Engineer: The target is human StAR-related lipid transfer protein 7 (STARD7), with this sequence: FQSSGVQHHPPEPKAQTEGNEDSEGKEQRWEMVMDKKHFKLWRRPITGTHLYQYRVFGTYTDVTPRQFFNVQLDTEYRKKWDALVIKLEVIERDVVSGSEVLHWVTHFPYPMYSRDYVYVRRYSVDQENNMMVLVSRAVEHPSVPESPEFVRVRSYESQMVIRPHKSFDENGFDYLLTYSDNPQTVFPRYCVSWMVSSGMPDFLEKLHMATLKAKN

The starting binder is an antibody Fv: VH: QVQLQESGPGLVKPSETLSLTCTVSGGSISRYEWTWIRQPPGKGLEWIGYIYYDGETRYNPSLKSRATISVDTSKNQFSLKLSSVTAADTAVYYCAREGDRDSWDYFDSWGQGTLVTVSS VL: AIQMTQSPSSLSASVGDRVTITCRASQDIDVSLSWYQQKPGKAPKLLIYKASSLQSGVPSRFAGRGSGTDFTLTISSLQPEDFATYYCLQDNFYPWTFGQGTKVEIK

Structure prediction before any mutation:
């Protein structure tokens, strides 16, 4: 069994234009903003805002894809390793579909107000296509009305696809994360750069460390 | 505190292979990225590449066809081989360790450096 | 590859002077920049990482600033041991690239 010569060639988004149009019908394009040892980060403008959609391609060789998948699903463990989380609760679970509705409240750095998200998530292990998938989308739920204490994020989507290098239970995998939200107008423009300089890199690092700790 | 020490021949003939070893002491080679950097005399620094302790490597594209970095965890060492050298490869060669962060690459520990001269 | 341009290439200063060195990146590297000090015959020594974070054991007279493309290293009161060559390094895009150096000399 040989893994020598295997290259981690990430699927690259189109760098100049892709599937997001401005008010004149022109497509916005992905721009690579980081190329780090464990991940690459791209962003593209969300039409009509000063905000971005983000895409991450990452690789880890020291944890299994199942460990990485499971750590993200464990809401109680997330509260322990992600200091930004104020609240993360499952509001409703549909046993038949496997969908869950969550309420997530998280710090943003001063001067940004804390944000809250109400979202449905679904996750699966797809044996046929050799991948694990996590998807989330903002929804409204009667049990969680907006609070003046937090800024409700209404346009939130997240998708992660995890592909093992070997198997789901052996070390080594690639993942592709696509993430967008609109944290509304209370957000000064200079704080948008925070996502690239600290928010995303720090989250990915903490997730990796949490996965390593859970492995033992 | 981790310490790094370069070793290898100080003189290499043109067209031959430059071979250096970095010995790591005061810490384990595991988990970190281990890096080679060079500096021609009186010139600036050039990043050559790194190896992660599990064998994964990345190289400066300018040297990728000629450079090979390897790790020997049992000896707590990593090595550089640079093939087909010319006078332009004369430099002080440093080994270095990257800092303990996934997302930020800075060199918190350096070896003393070793001059390698390429000359007939 | 990203080009890092330092200025000035050299400067002369006296003990006690405030010294500022600049580093400009050819494209936006966010805060992925570190500063190193190198004395003749010695290996570089890390001073600043992530643009402004002071490495443990480095005197507080050293300060880094900047983001995007423009960065500075400031020595608030130059000491005899600070006469050296200073390099910036960008770590946002491979290959990682150093600036050409700034030599700080005794006036």
């Amino acid at each position: 069994f040989q893994s020598s010569g295997v290259q981690h060639h990430p699927p690259e988004p189109k760098a100049q234009t892709e599937g997001n149009e401005d008010s004149e019908g022109k497509e916005q394009r992905w721009e690579m903003v980081m190329d780090k040892k464990h991940f690459k980060l791209w962003r593209r403008p969300i039409t009509g805002t000063h905000l971005y959609q983000y895409r991450v391609f990452g690789t880890y060789t020291d944890v299994t894809p199942r460990q990485f998948f499971n750590v993200q699903l464990d809401t109680e463990y997330r509260k322990k390793w992600d200091a930004l989380v104020i609240k993360l609760e499952v509001i409703e679970r549909d046993v038949v579909s496997g969908s869950e509705v969550l309420h997530w409240v998280t710090h943003f750095p001063y001067p940004m107000y804390s944000r809250d998200y109400v979202y449905v998530r679904r996750y699966s292990v797809d044996q046929e296509n050799n991948m694990m998938v996590l998807v989330s989308r903002a929804v409204e739920h009667p049990s969680v009305p907006e609070s003046p204490e937090f800024v409700r994020v209404r346009s939130y989507e997240s998708q992660m696809v995890i592909r093992p290098h070997k198997s789901f239970d052996e070390n080594g995998f690639d993942y592709l994360l696509t993430y967008s939200d609109n944290p509304q107008t209370v957000f000064p423009r200079y704080c948008v750069s925070w996502m690239v300089s600290s928010g995303m890199p720090d989250f990915l690092e903490k997730l990796h460390m949490a996965t390593l700790k859970a492995k033992n | 505190q981790v310490q790094l020490q370069e070793s290898g021949p100080g003189l290499v003939k043109p067209s031959e292979t430059l071979s250096l070893t970095c010995t790591v002491s005061g810490g384990s080679i595991s988990r970190y990225e281990w890096t080679w950097i060079r500096q021609p005399p009186g010139k600036g620094l050039e990043w050559i590449g790194y190896i992660y302790y599990d064998g994964e490597t990345r190289y400066n594209p300018s040297l990728k066809s000629r450079a090979t970095i390897s790790v020997d965890t049992s000896k707590n060492q990593f090595s550089l081989k640079l093939s087909s050298v010319t006078a332009a490869d004369t430099a002080v060669y440093y080994c270095a360790r990257e800092g303990d962060r996934d997302s930020w690459d800075y060199f918190d520990s350096w070896g003393q450096g070793t001059l390698v001269t390429v000359s007939s | 590859a990203i080009q890092m341009t330092q200025s000035p290439s050299s400067l002369s200063a006296s003990v006690g002077d405030r010294v500022t060195i600049t580093c400009r990146a050819s494209q936006d590297i966010d805060v992925s920049l570190s500063w190193y000090q190198q004395k003749p015959g010695k290996a570089p020594k890390l001073l600043i990482y992530k643009a402004s974070s002071l490495q443990s054991g480095v005197p507080s007279r050293f300060a880094g600033r900047g983001s995007g493309t423009d960065f500075t290293l400031t020595i608030s009161s130059l000491q005899p041991e600070d006469f050296a060559t200073y390099y910036c390094l960008q770590d946002n895009f491979y290959p990682w690239t150093f600036g050409q150096g700034t030599k700080v000399e005794i006036k």

Where does it sit?

Analyst: Over target residues M32 to K40, two strands and the loop joining them, and against a helix carrying S197, P201 and E205. It also reaches the target's T61 and D62. Structures and outcomes alike are computed predictions, not assay measurements. Numbering is sequential along each chain, and binder residues are marked heavy-chain or light-chain.

Engineer: Is heavy-chain E to Y at position 33 an upgrade or a downgrade for binding?

Analyst: A predicted upgrade, so this design becomes the template, the best so far and the base for further changes. In CDR-H1, the glutamate forms a salt bridge with target K37. Tyrosine gives that up but still lies against K37, and it adds packing and a hydrogen bond with target H38. The trade probably pays because heavy-chain E98 and D105 already balance the lysine's charge.

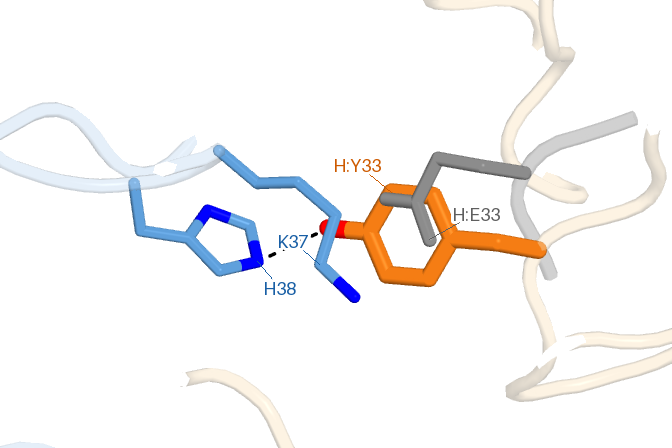
Heavy-chain E to Y at position 33, with the old side chain gray, the new one orange, and target K37 and H38 blue. Here and below, any dashes link polar atoms that lie close in one sampled model; the text goes by what most predictions agree on, which may be fewer bonds.

Engineer: Light-chain F to K at position 93: keep or toss?

Analyst: Toss; predicted binding worsens. This CDR-L3 phenylalanine rests on the target strand at M32, V33 and M34. Lysine retains those contacts, reaches D35 and hydrogen-bonds to the M32 backbone. However, the pose shifts, and heavy-chain Y33 no longer packs against target H38, while heavy-chain R101 loses its backbone bond to target K37. Those distant losses may outweigh the local gain.

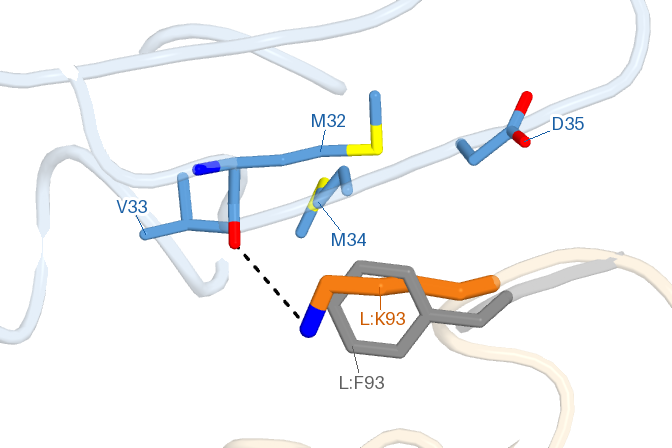
Light-chain F to K at position 93, beside target M32 to D35.

Engineer: How would you categorise light-chain S to V at position 32: affinity-enhancing, reducing or neutral?

Analyst: Strongly affinity-reducing, by prediction. The CDR-L1 serine hydrogen-bonds to target K36. Valine has no hydroxyl and is bulkier, so it plausibly makes a poor neighbour for the lysine's charged tip. That is inference, since this design cannot be placed reliably on the target.

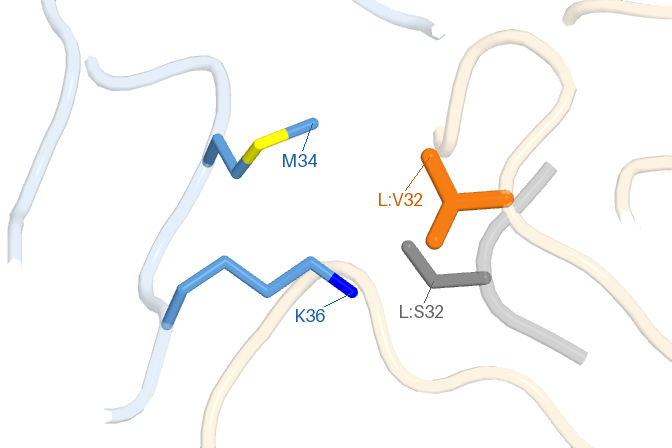
Light-chain S to V at position 32, with target M34 and K36.

Engineer: If I introduce light-chain N to Y at position 92, does binding go down?

Analyst: Yes, it is predicted to drop sharply. The asparagine ties CDR-L3 to the target strand, hydrogen-bonding to the V33 backbone, touching M34 and pairing backbone to backbone with D35. With tyrosine, no trustworthy pose emerges. A large ring may not fit where the two backbones run so close.

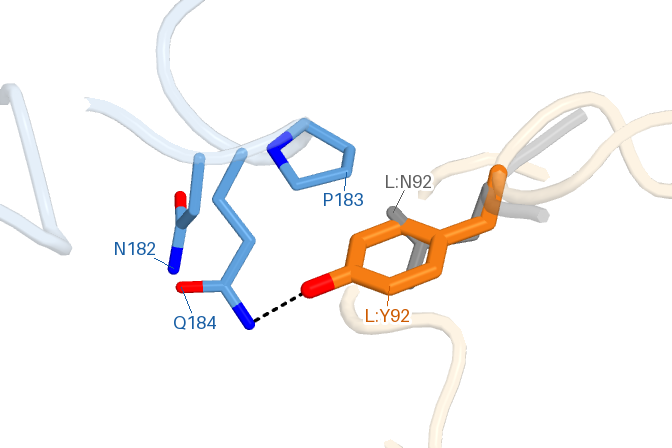
Light-chain N to Y at position 92, with the template overlaid on the new pose and target N182, P183 and Q184 drawn.

Engineer: Light-chain F to Q at position 93: upgrade or downgrade?

Analyst: A large predicted downgrade. Glutamine touches target M32, M34 and D35 but lets go of V33. The binder shifts again, and heavy-chain D102 loses its packing against target E205 and its hydrogen bond to H208. Light-chain position 93 seems to influence how the whole Fv sits.

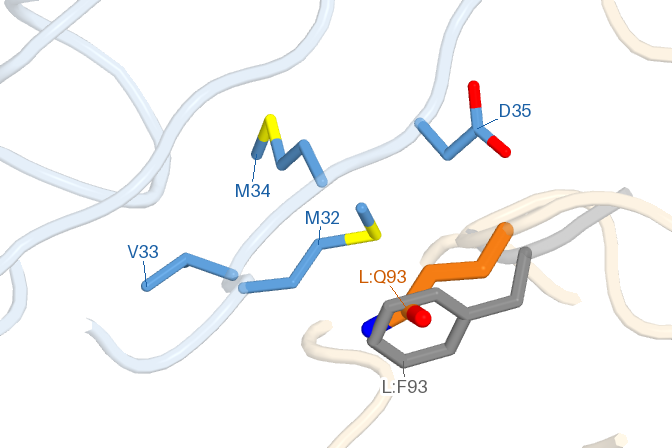
Light-chain F to Q at position 93, beside target M32 to D35.

Engineer: And light-chain F to R at position 93, keep or toss?

Analyst: Keep; predicted binding improves slightly, and this becomes the template. Arginine trades the ring's hydrophobic contacts for a hydrogen bond to the target's M32 backbone and packing against D35. Heavy-chain S103 also regains contact with target F39 and P201. Lysine offers the same charge and backbone bond, so those alone cannot explain it. Arginine may simply fit without displacing the binder.

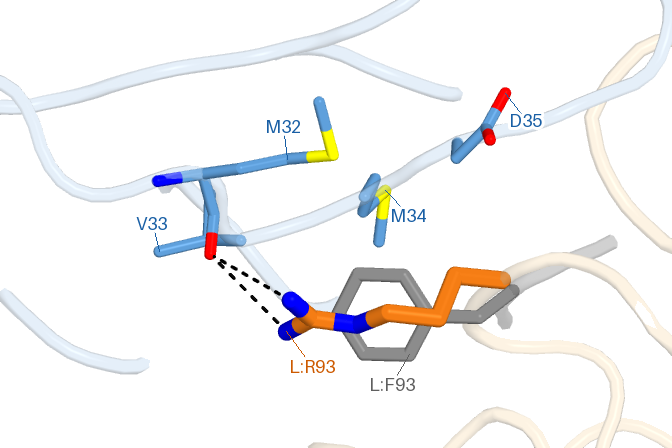
Light-chain F to R at position 93, beside target M32 to D35.

Engineer: Categorise heavy-chain D to F at position 102.

Analyst: Affinity-reducing, as modelled. In CDR-H3, the aspartate lies against target H38, E205 and H208, hydrogen-bonding with the last two. Phenylalanine loses all of that and makes only a backbone hydrogen bond to target K37, while heavy-chain R101 loses its own. The rigid ring apparently finds nothing to rest on.

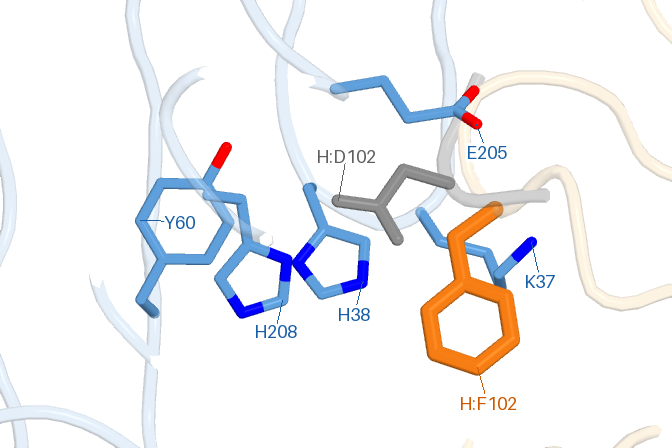
Heavy-chain D to F at position 102, among target K37, H38, Y60, E205 and H208.

Engineer: If I introduce heavy-chain D to M at position 102, does binding go down?

Analyst: No, it is predicted to go up, and this is the new template. Methionine also gives up target E205 and H208 and takes over the backbone bond to K37, but unlike phenylalanine it stays against H38. A flexible, neutral side chain may preserve that packing while removing a negative charge from beside the acidic E205.

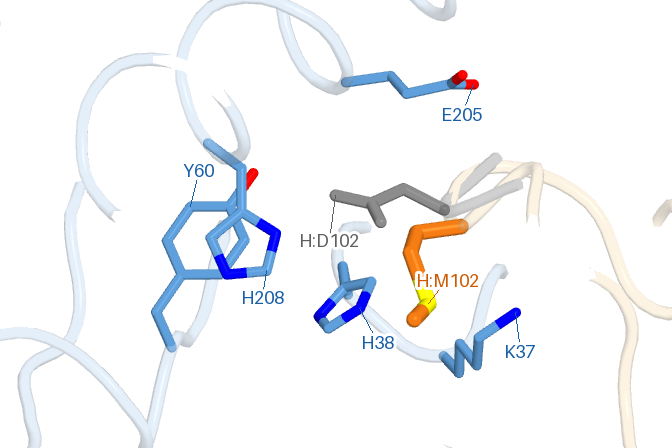
Heavy-chain D to M at position 102, among target K37, H38, Y60, E205 and H208.

Engineer: Is light-chain D to L at position 30 an upgrade or a downgrade?

Analyst: Neither; the prediction is a sideways move, so the template stays. The CDR-L1 aspartate touches the target helix at V196 and S197 and hydrogen-bonds to the S197 backbone. Leucine keeps touching S197 and reaches V33 and M34 on the strand, but loses V196 and the bond. The gains and losses seem to cancel.

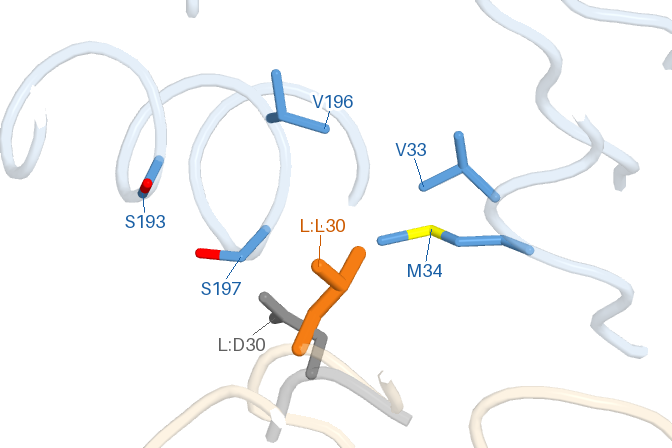
Light-chain D to L at position 30, with target V33, M34, S193, V196 and S197.

Engineer: Light-chain D to W at position 30: keep or toss?

Analyst: Keep; computed binding improves, and the template takes the change. Tryptophan also forfeits the hydrogen bond, but it covers target V33, M34 and R43 on the strands together with S193, V196 and S197 on the helix. Its broad ring appears to span a partly hydrophobic patch that aspartate and leucine each cover incompletely.

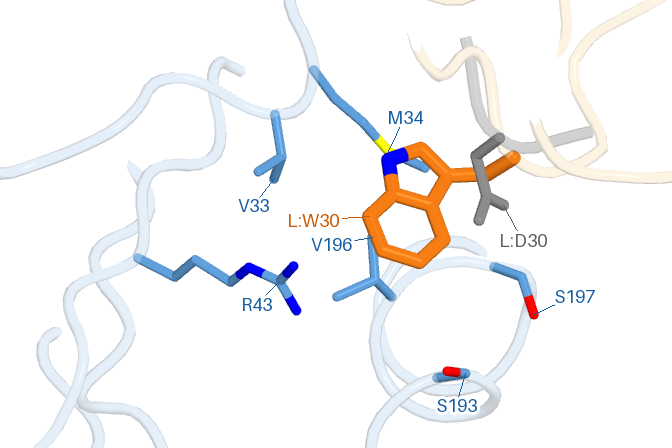
Light-chain D to W at position 30, with target V33, M34, R43, S193, V196 and S197.

Engineer: Categorise a pair of light-chain changes, V to L at position 31 and D to W at position 91.

Analyst: Predicted to be strongly affinity-reducing. In the template, the valine touches target S197, and the CDR-L3 aspartate holds target K36 through a salt bridge and a backbone hydrogen bond. The new design has no dependable pose to read contacts from. Replacing the lysine's charge partner with a bulky ring is a plausible cause, but neither change is tested alone.

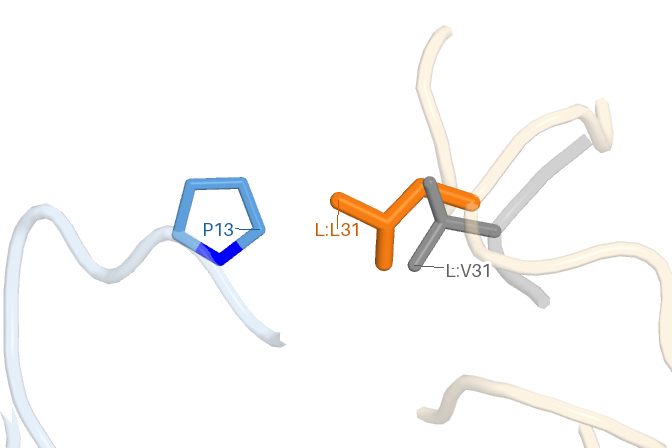
Light-chain V to L at position 31, with the template overlaid on the new pose and target P13 drawn.

Engineer: If I introduce light-chain V to H at position 31, does binding go down?

Analyst: Yes, modelled binding drops. Histidine keeps valine's contact with target S197 and even adds a hydrogen bond. But light-chain W30 comes away from target S193, and light-chain N92 from target M34. The larger side chain may disturb its neighbours more than the bond is worth.

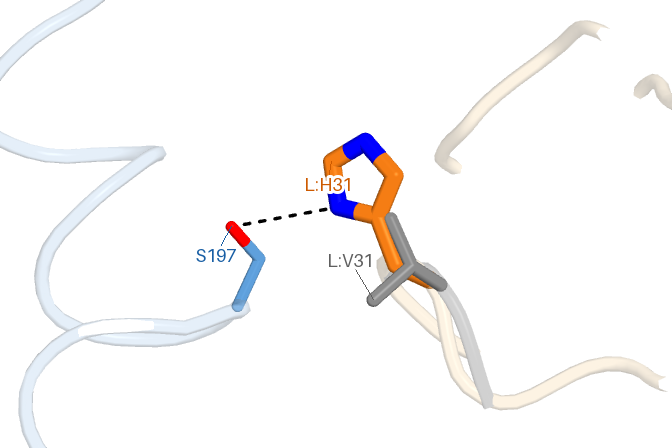
Light-chain V to H at position 31, beside target S197.

Engineer: Heavy-chain D to N at position 54 with light-chain Y to W at position 94: upgrade or downgrade?

Analyst: Neither; predicted binding is about the same, and the template stands. In CDR-H2, asparagine keeps aspartate's hydrogen bond to target T61 and adds one to its backbone. In CDR-L3, tryptophan pairs with target D35 through the backbone, just as tyrosine does. Both changes preserve the existing bonds, which may be why little happens overall.

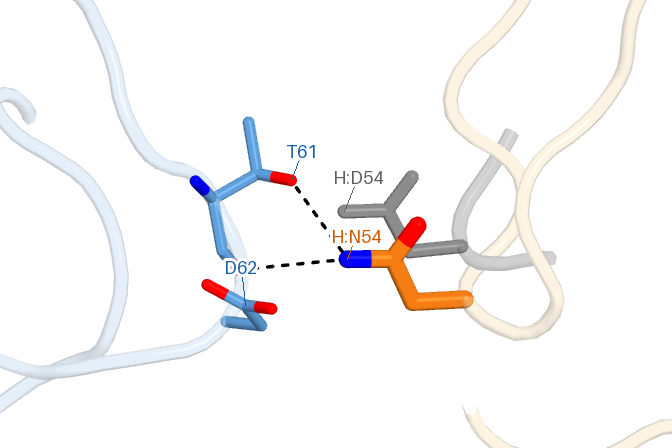
Heavy-chain D to N at position 54, with target T61 and D62.

Engineer: Heavy-chain D to S at position 54 with light-chain V to S at position 31: keep or toss?

Analyst: Either; binding is expected to be about unchanged, so the template stays as it is. The heavy-chain serine still hydrogen-bonds to target T61, while the light-chain serine only grazes target S197, where valine sits snugly. Heavy-chain E56 gains packing against target T61, so small effects could be offsetting each other.

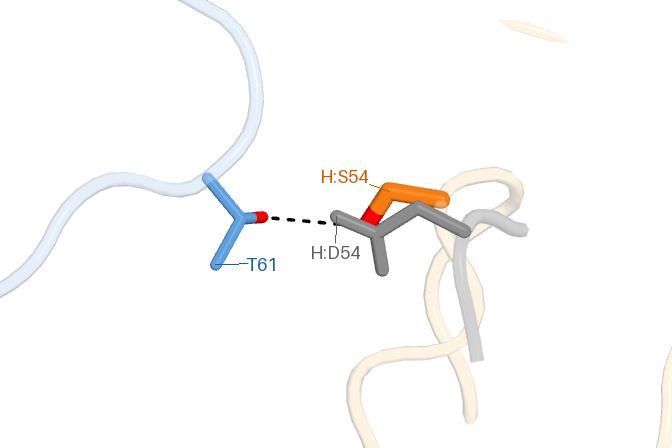
Heavy-chain D to S at position 54, beside target T61.

Engineer: Which design is best overall?

Analyst: The one with heavy-chain E to Y at position 33 and D to M at position 102, plus light-chain F to R at position 93 and D to W at position 30. Its predicted binding is far better than the start's, and its interface is modelled with confidence. Its sequence is: VH: QVQLQESGPGLVKPSETLSLTCTVSGGSISRYYWTWIRQPPGKGLEWIGYIYYDGETRYNPSLKSRATISVDTSKNQFSLKLSSVTAADTAVYYCAREGDRMSWDYFDSWGQGTLVTVSS VL: AIQMTQSPSSLSASVGDRVTITCRASQDIWVSLSWYQQKPGKAPKLLIYKASSLQSGVPSRFAGRGSGTDFTLTISSLQPEDFATYYCLQDNRYPWTFGQGTKVEIK

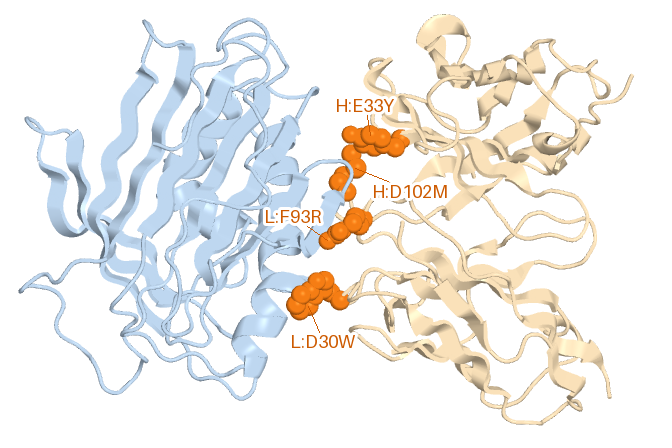
The whole final complex, with the target pale blue, the binder pale orange, and side chains that differ from the start as orange spheres.

Engineer: So what does this target want from a binder?

Analyst: The predictions favor polar and acidic partners for the two central lysines: light-chain S32 and D91 for target K36, and heavy-chain E98 and D105 for target K37. Light-chain N92 secures the target strand, and heavy-chain R101 pairs with the helix's D202 and E205.

Around that core, they favor packing of the appropriate shape. Target H38 suits tyrosine at heavy-chain 33 and flexible methionine at heavy-chain 102, and the patch between strands and helix suits tryptophan at light-chain 30. Arginine has a slight edge over phenylalanine at light-chain 93, while heavy-chain 54 appears to accept several small hydrogen-bonding residues.

They argue against phenylalanine at heavy-chain 102 and, in the light chain, against histidine at 31, valine at 32, tyrosine at 92, lysine or glutamine at 93, and leucine at 31 combined with tryptophan at 91. In these predictions, an added contact is no guarantee of a gain when it unsettles the rest of the interface.